Scientist: The target is the RlpA-like protein double-psi beta-barrel domain-containing protein from Diaporthales.

Its sequence is: MKSALAFFSSAILALTATATPHKRATYDGHLTPIGEVPGAYTACGQEYEADSMYVAVNPILLPPDCSPKTITINCPTGAVTGQVLDKCMRCGSDHIDVSSAVYVACGGTKGGIDPINNITWSF

The starting minibinder is: MTKEERFELMEENFKTASKNPKMFKDWAETIKEMFEMIDGMSEEDKEVYLEIKEKYGEKIEKRLQ

The predicted pose of the binder on its target:
């Protein structure tokens, strides 16, 4: 009711009329699976485990102190959440490297190497 | 993600890494290694990351002194 006096639709403008400032950047690009390496560790010191939902990102996106940072990936299968724990030197802003668990959750074939294209993510 | 947002993250990370000399050294070495990988990035990213390298390269080296 109160918002409706400012706009023609009471319900609709609660979502878009305020033009709420966008909170965070959304990235567009692709993802690739990290090859499993026995005994490997992430940049933040976690041992690689098959069920771990971690993501490697361009070093600018990785907190230097490894403070907690989650990533939400809009996959063909739906939203997949992981933890930003590793660095990917060769990744730019349009590429993330993901654990096998994230890859499969995002629609990848277990053991596959094909990129999953046309996805977005945010922190 | 805009170029401005990438520079903001870089500045934030510089400040965070600067809280501890060992953390700064480790972070700076990672960033310098990433700079060596710019040629493998997309053409759009090459342009942006070269600008980041130009802005922060000397700043990082000075602080490692």
């Amino acid at each position: 009711m109160k918002s409706a006096l400012a706009f023609f639709s009471s319900a609709i403008l609660a979502l878009t009329a305020t033009a709420t400032p966008h909170k965070r950047a959304t990235y567009d690009g692709h993802l690739t699976p990290i090859g499993e390496v026995p005994g490997a560790y992430t940049a933040c010191g976690q041992e690689y485990e098959a069920d771990s939902m971690y993501v490697a990102v361009n070093p600018i996106l990785l907190p230097p102190d490894c403070s907690p940072k989650t990533i939400t990936i809009n996959c063909p299968t739906g939203a997949v959440t992981g933890q930003v724990l590793d660095k990917c030197m060769r990744c730019g802003s349009d590429h993330i490297d993901v654990s096998s668990a994230v890859y499969v959750a995002c629609g990848g074939t277990k053991g596959g190497i094909d990129p999953i294209n046309n996805i977005t993510w945010s922190f | 993600m805009t170029k401005e947002e990438r520079f903001e993250l870089m500045e934030e990370n510089f400040k965070t890494a600067s809280k501890n000399p060992k953390m700064f050294k480790d972070w700076a070495e990672t960033i310098k290694e990433m700079f060596e990988m710019i040629d493998g990035m997309s053409e759009e990213d090459k342009e942006v990351y070269l600008e980041i390298k130009e802005k922060y390269g000397e700043k990082i080296e000075k602080r490692l002194q």

Colleague: All the structures and binding effects here are computed predictions, not measurements.

Scientist: Is the binder's T30D mutant a weaker or stronger partner for the target?

Colleague: Weaker, by prediction, so T30 stays. In helix 2, it rests against target P59, K87 and M89 and hydrogen-bonds to K87. Aspartate forms a salt bridge with K87 but leaves P59, and binder Y49 loses its hydrogen bond to target N58. The charge pair apparently cannot repay those losses.

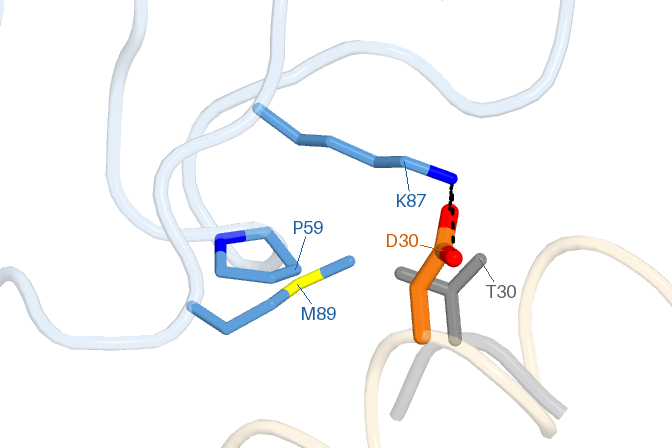
T30D beside target P59, K87 and M89, with the old side chain gray, the new one orange and target residues blue. Here and below, any dashes link polar atoms that lie close in one sampled model; the text goes by what most predictions agree on, which may be fewer bonds.

Scientist: In what direction, if any, would W27I move binding?

Colleague: Sharply downward in the prediction. Binder W27, in helix 2, lies against target P64, and aromatic rings often stack well on proline. Isoleucine has no such face, though that explanation is an inference, because the mutant cannot be placed reliably on the target.

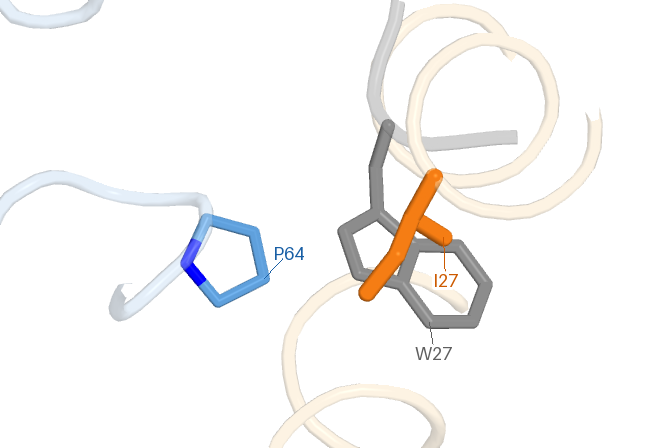
W27I with target P64.

Scientist: What would you expect from W27V?

Colleague: Expect much weaker binding, again without a trustworthy bound structure. Valine is smaller still and presumably also fails to cover target P64 as the broad tryptophan ring does. The binder keeps W27.

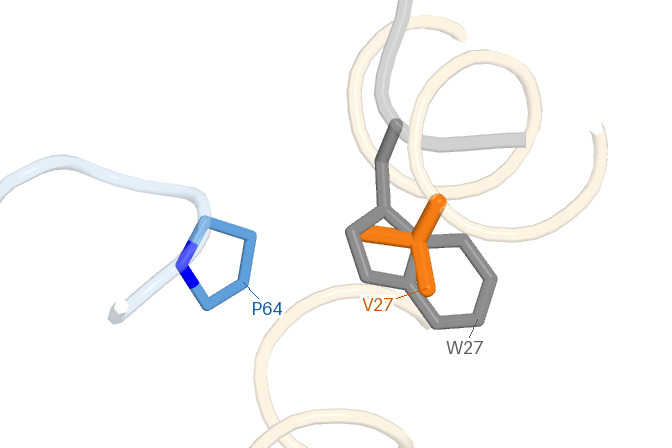
W27V with target P64.

Scientist: Does N13I gain or lose affinity compared with the starting design?

Colleague: It loses a great deal of predicted affinity. Binder N13, in helix 1, hydrogen-bonds to the backbone of target I60 and touches P64. An isoleucine side chain cannot make that bond, which may be why no convincing complex emerges.

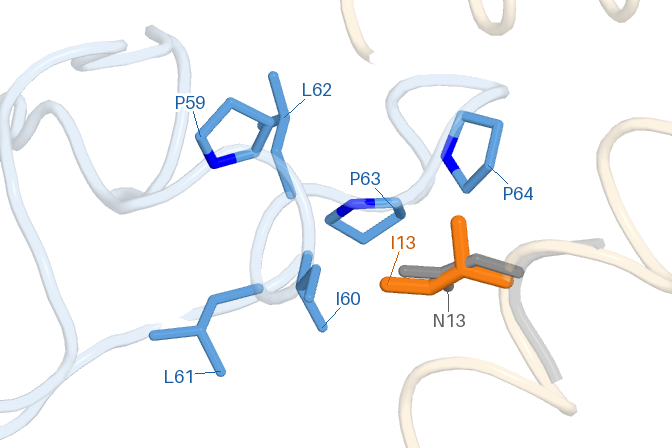
N13I laid onto the earlier design's pose, beside target residues P59 through P64.

Scientist: Does R6K make a weaker or stronger partner?

Colleague: Stronger, the prediction says, and it becomes the best design so far. At this helix 1 position, both arginine and lysine hydrogen-bond to target S93, while binder M41 loses contact with target G92. The contacts do not explain the gain.

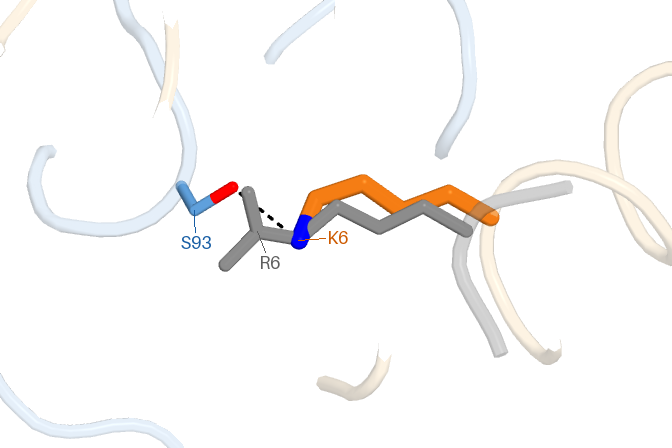
R6K with target S93.

Scientist: With K6 in place, which way would T30D move binding?

Colleague: Downward again, as modelled. Aspartate pairs with target K87 but gives up P59, and binder Y49 loses its hydrogen bond to target N58. Binder I31, M34 and M41 pick up contacts with target P59, M89 and G92, respectively, yet threonine's mix of polar and nonpolar character still seems the better fit.

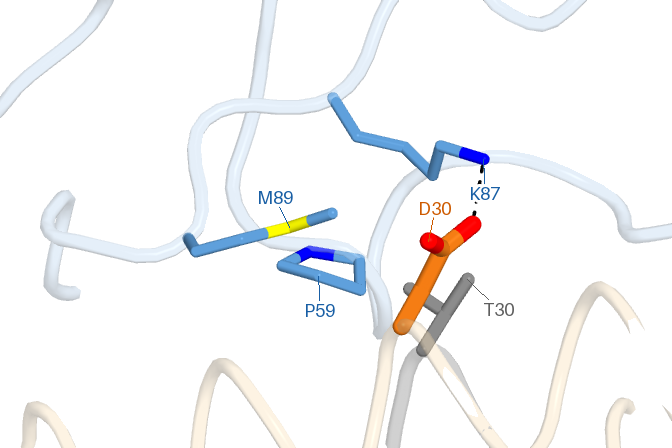
T30D in the K6 design, with target P59, K87 and M89.

Scientist: What should I expect if N13L is applied?

Colleague: Expect far weaker binding, with no dependable placement on the target. Leucine is close to asparagine in shape but lacks the amide that bonds to the backbone of target I60. That suggests filling the space is not enough, and N13 remains.

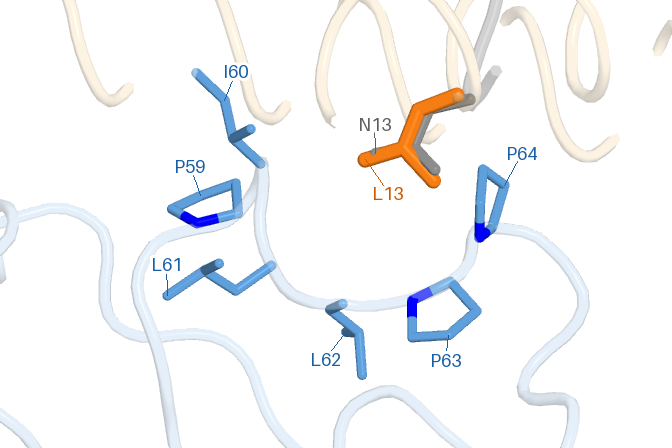
N13L laid onto the earlier design's pose, beside target residues P59 through P64.

Scientist: Does K6L gain or lose affinity against the best design so far?

Colleague: It gains predicted affinity and is carried forward. Leucine trades the hydrogen bond to target S93 for packing against target I60, whose nonpolar side chain plausibly prefers a nonpolar neighbour. Other gains may contribute: binder E5 hydrogen-bonds to target Y27, and binder I31 and M41 meet target P59 and G92, respectively.

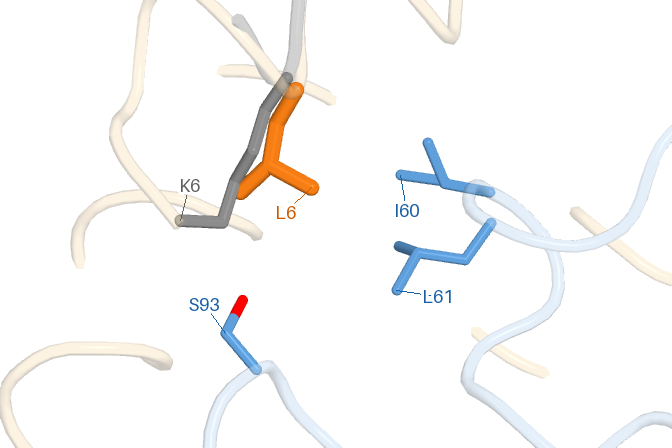
K6L with target I60, L61 and S93.

Scientist: Is the E33K mutant a weaker or stronger partner?

Colleague: Neither, by prediction, so E33 stays. Both side chains lean on target M89 from helix 2, which suggests the charge matters little here. Binder Y49 loses a hydrogen bond to target S93 at no evident cost.

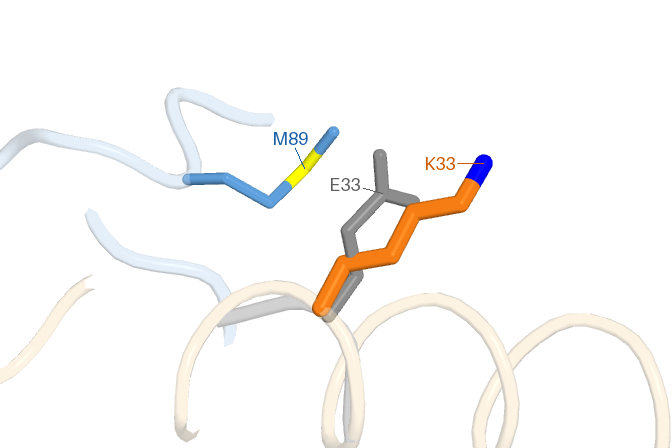
E33K with target M89.

Scientist: In what direction would M34L move binding?

Colleague: Downward, as computed. Leucine still touches target P59 and I60 from helix 2, but the contacts that binder E5, I31 and M41 gained alongside L6 disappear. Flexible, unbranched methionine may let the surrounding interface settle in a way branched leucine does not.

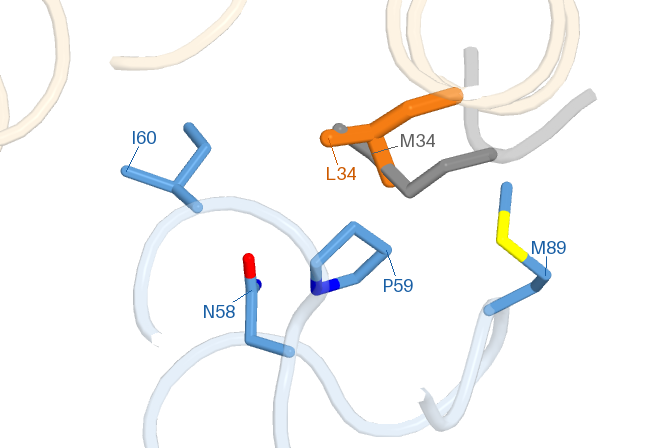
M34L with target N58, P59, I60 and M89.

Scientist: What would you expect from E33M?

Colleague: Expect roughly unchanged binding, so it is not adopted. Methionine keeps glutamate's contact with target M89, and binder Y49 again loses its bond to target S93. A more hydrophobic neighbour for M89 seems to add nothing.

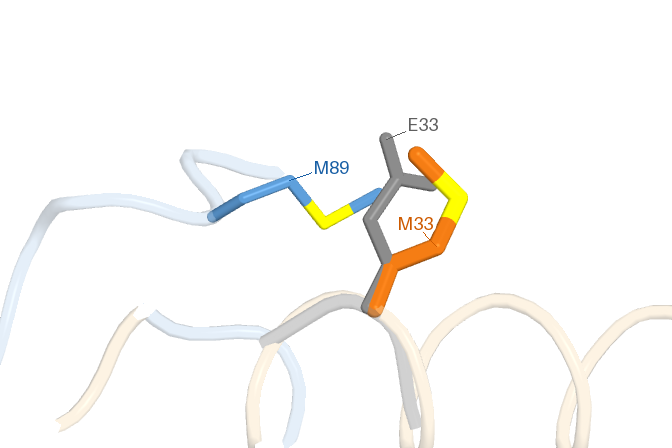
E33M with target M89.

Scientist: Does N13F gain or lose affinity?

Colleague: It loses affinity in the prediction, though a bound arrangement survives. Phenylalanine retains the contact with target P64 but, like isoleucine and leucine, cannot supply the hydrogen bond to the backbone of target I60, the likely shared problem. The binder's N-terminal contacts also shift: M1 leaves target Y27 and L61, while T2 and E5 settle against Y27.

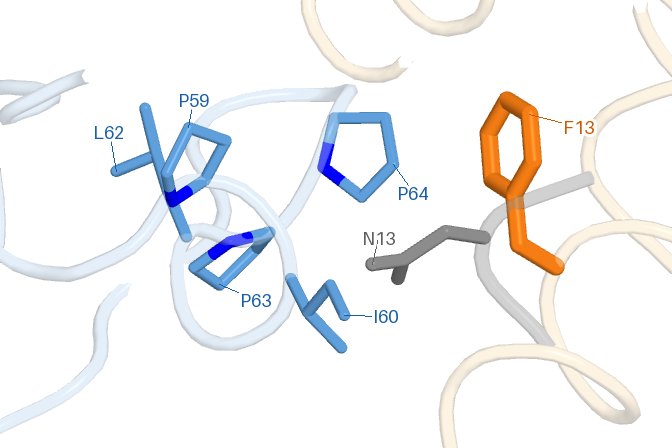
N13F with target P59, I60, L62, P63 and P64.

Scientist: Does M1S make a weaker or stronger partner?

Colleague: Stronger, as modelled, making it the best design so far. Methionine at the binder's tip lies against target Y27 and L61, whereas serine only grazes target A25. Binder T2 now meets Y27, and binder E5 nestles against A25 and hydrogen-bonds to its backbone, although binder Y49 loses its bond to target S93. The smaller residue may make room for the start of helix 1 to engage.

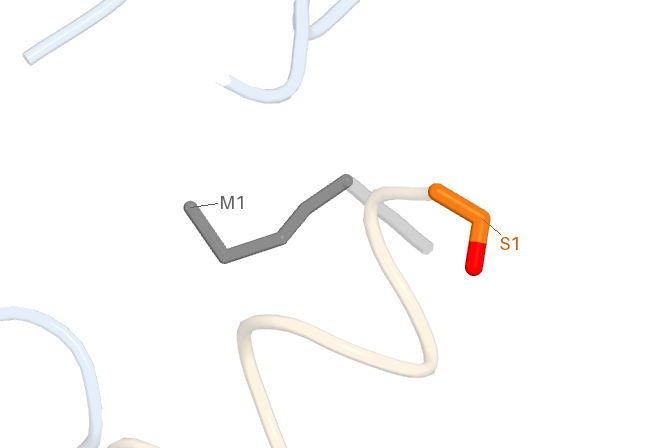
M1S, with the old binder laid onto the new pose and no target residue near enough to draw.

Scientist: With S1 carried forward, which way would I31L move binding?

Colleague: Predicted binding stays put, and I31 is retained. Isoleucine in helix 2 sits against target P59, while leucine only brushes P59 and I60, and binder Y49 gains contact with target G92. Close packing here may not be essential.

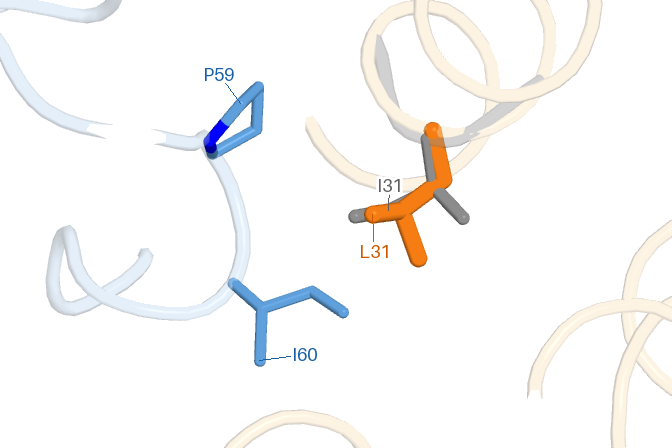
I31L with target P59 and I60.

Scientist: What should I expect from E5W?

Colleague: Expect weaker binding. Binder E5, in helix 1, hydrogen-bonds to target Y27 and the backbone of A25. Tryptophan lies against target A25 and T26 but makes neither bond, and binder L6 loses a contact with target L61. A new hydrogen bond from binder S42 to target D94 apparently does not compensate, so E5 stays.

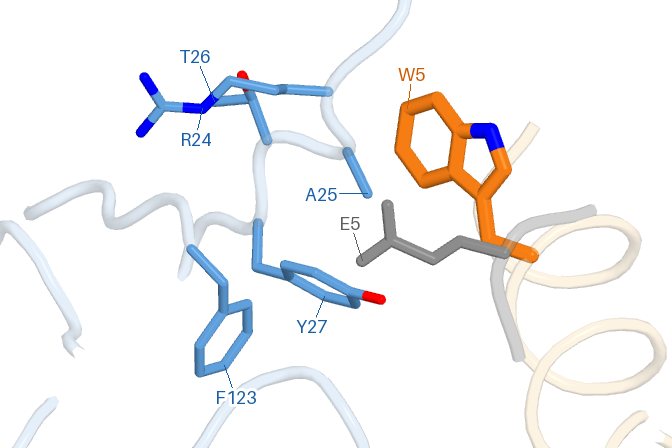
E5W with target R24, A25, T26, Y27 and F123.

Scientist: Does E33P gain or lose affinity?

Colleague: Neither; predicted affinity is conserved, and the change is not kept. Proline touches target M89 as glutamate does, while binder L9 loses contact with target L61. Proline usually strains a helix, so the tolerance is notable, and it fits an undemanding position.

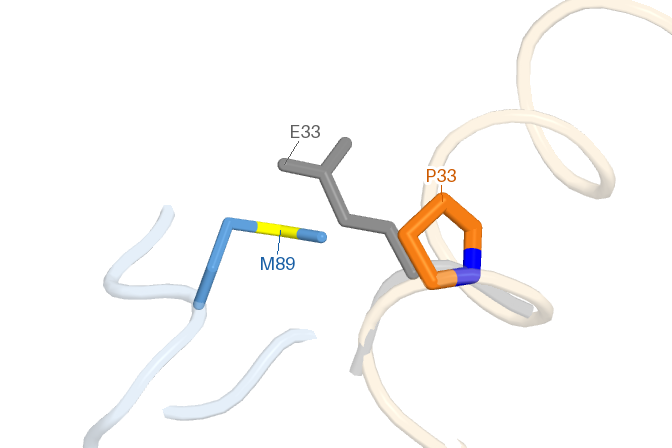
E33P with target M89.

Scientist: Is the T16F mutant a weaker or stronger partner?

Colleague: Apparently neither, in the prediction, so T16 remains. Both residues reach target P64 and D65 from helix 1. Binder A17 loses contact with P64, while binder S42 bonds to target D94 and binder Y49 meets target G92. The larger ring seems to redistribute contacts without net benefit.

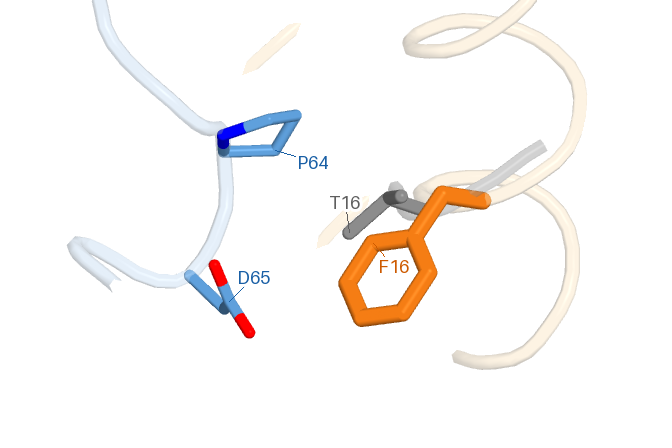
T16F with target P64 and D65.

Scientist: In what direction, if any, would L9I move binding?

Colleague: In no clear direction, as computed, so L9 stays. Leucine in helix 1 touches target L61. Isoleucine reaches target I60 as well, as does binder I31 in this mutant. Perhaps I60 is already covered well enough that more contact adds little.

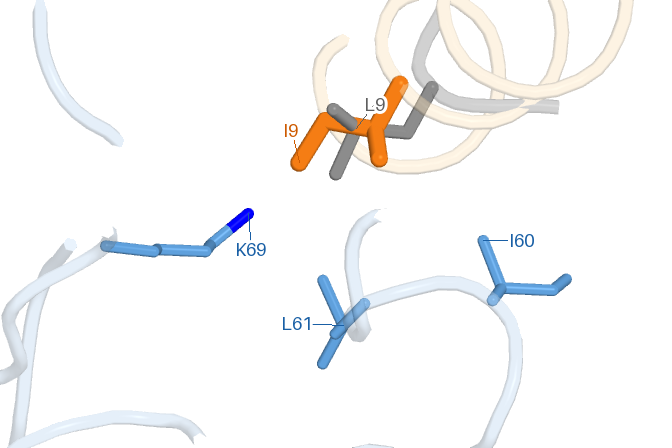
L9I with target I60, L61 and K69.

Scientist: Which design is best overall?

Colleague: The one carrying M1S and R6L, the latter reached through lysine. It is predicted to bind far better than the start, with a confidently modelled interface.

Its sequence is: STKEELFELMEENFKTASKNPKMFKDWAETIKEMFEMIDGMSEEDKEVYLEIKEKYGEKIEKRLQ

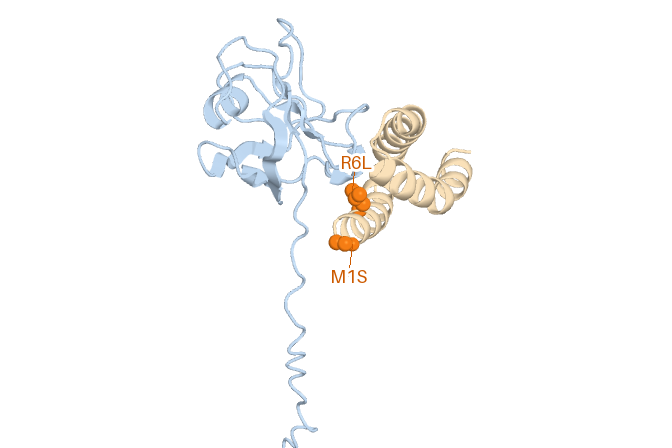
The whole final complex, with the target pale blue, the binder pale orange and the side chains changed by M1S and R6L as orange spheres.

Scientist: What does this target want from a binder?

Colleague: The predictions favor nonpolar cover over the target's stretch from P59 to P64. Binder L6, L9, M10, I31, M34 and I52 surround target P59, I60 and L61, with leucine preferred to lysine or arginine at position 6 and methionine to leucine at 34. Against target P64, they favor the broad aromatic ring of binder W27.

They also favor well-placed polar groups around that packing: binder N13 for the backbone of target I60, binder E5 for target A25 and Y27, and binder T30 for target K87. Small serine is preferred to methionine at the binder's first position. In helix 3, binder D45 and Y49 hydrogen-bond to target S93 and N58, respectively, though no mutant tests them directly.

The changes to avoid, by these predictions, are above all smaller branched residues at binder position 27 and hydrophobic ones at 13, along with aspartate at 30 and tryptophan at 5. Position 33 accepts very different side chains, and 9, 16 and 31 each tolerate the change tried, but none of these improves predicted binding.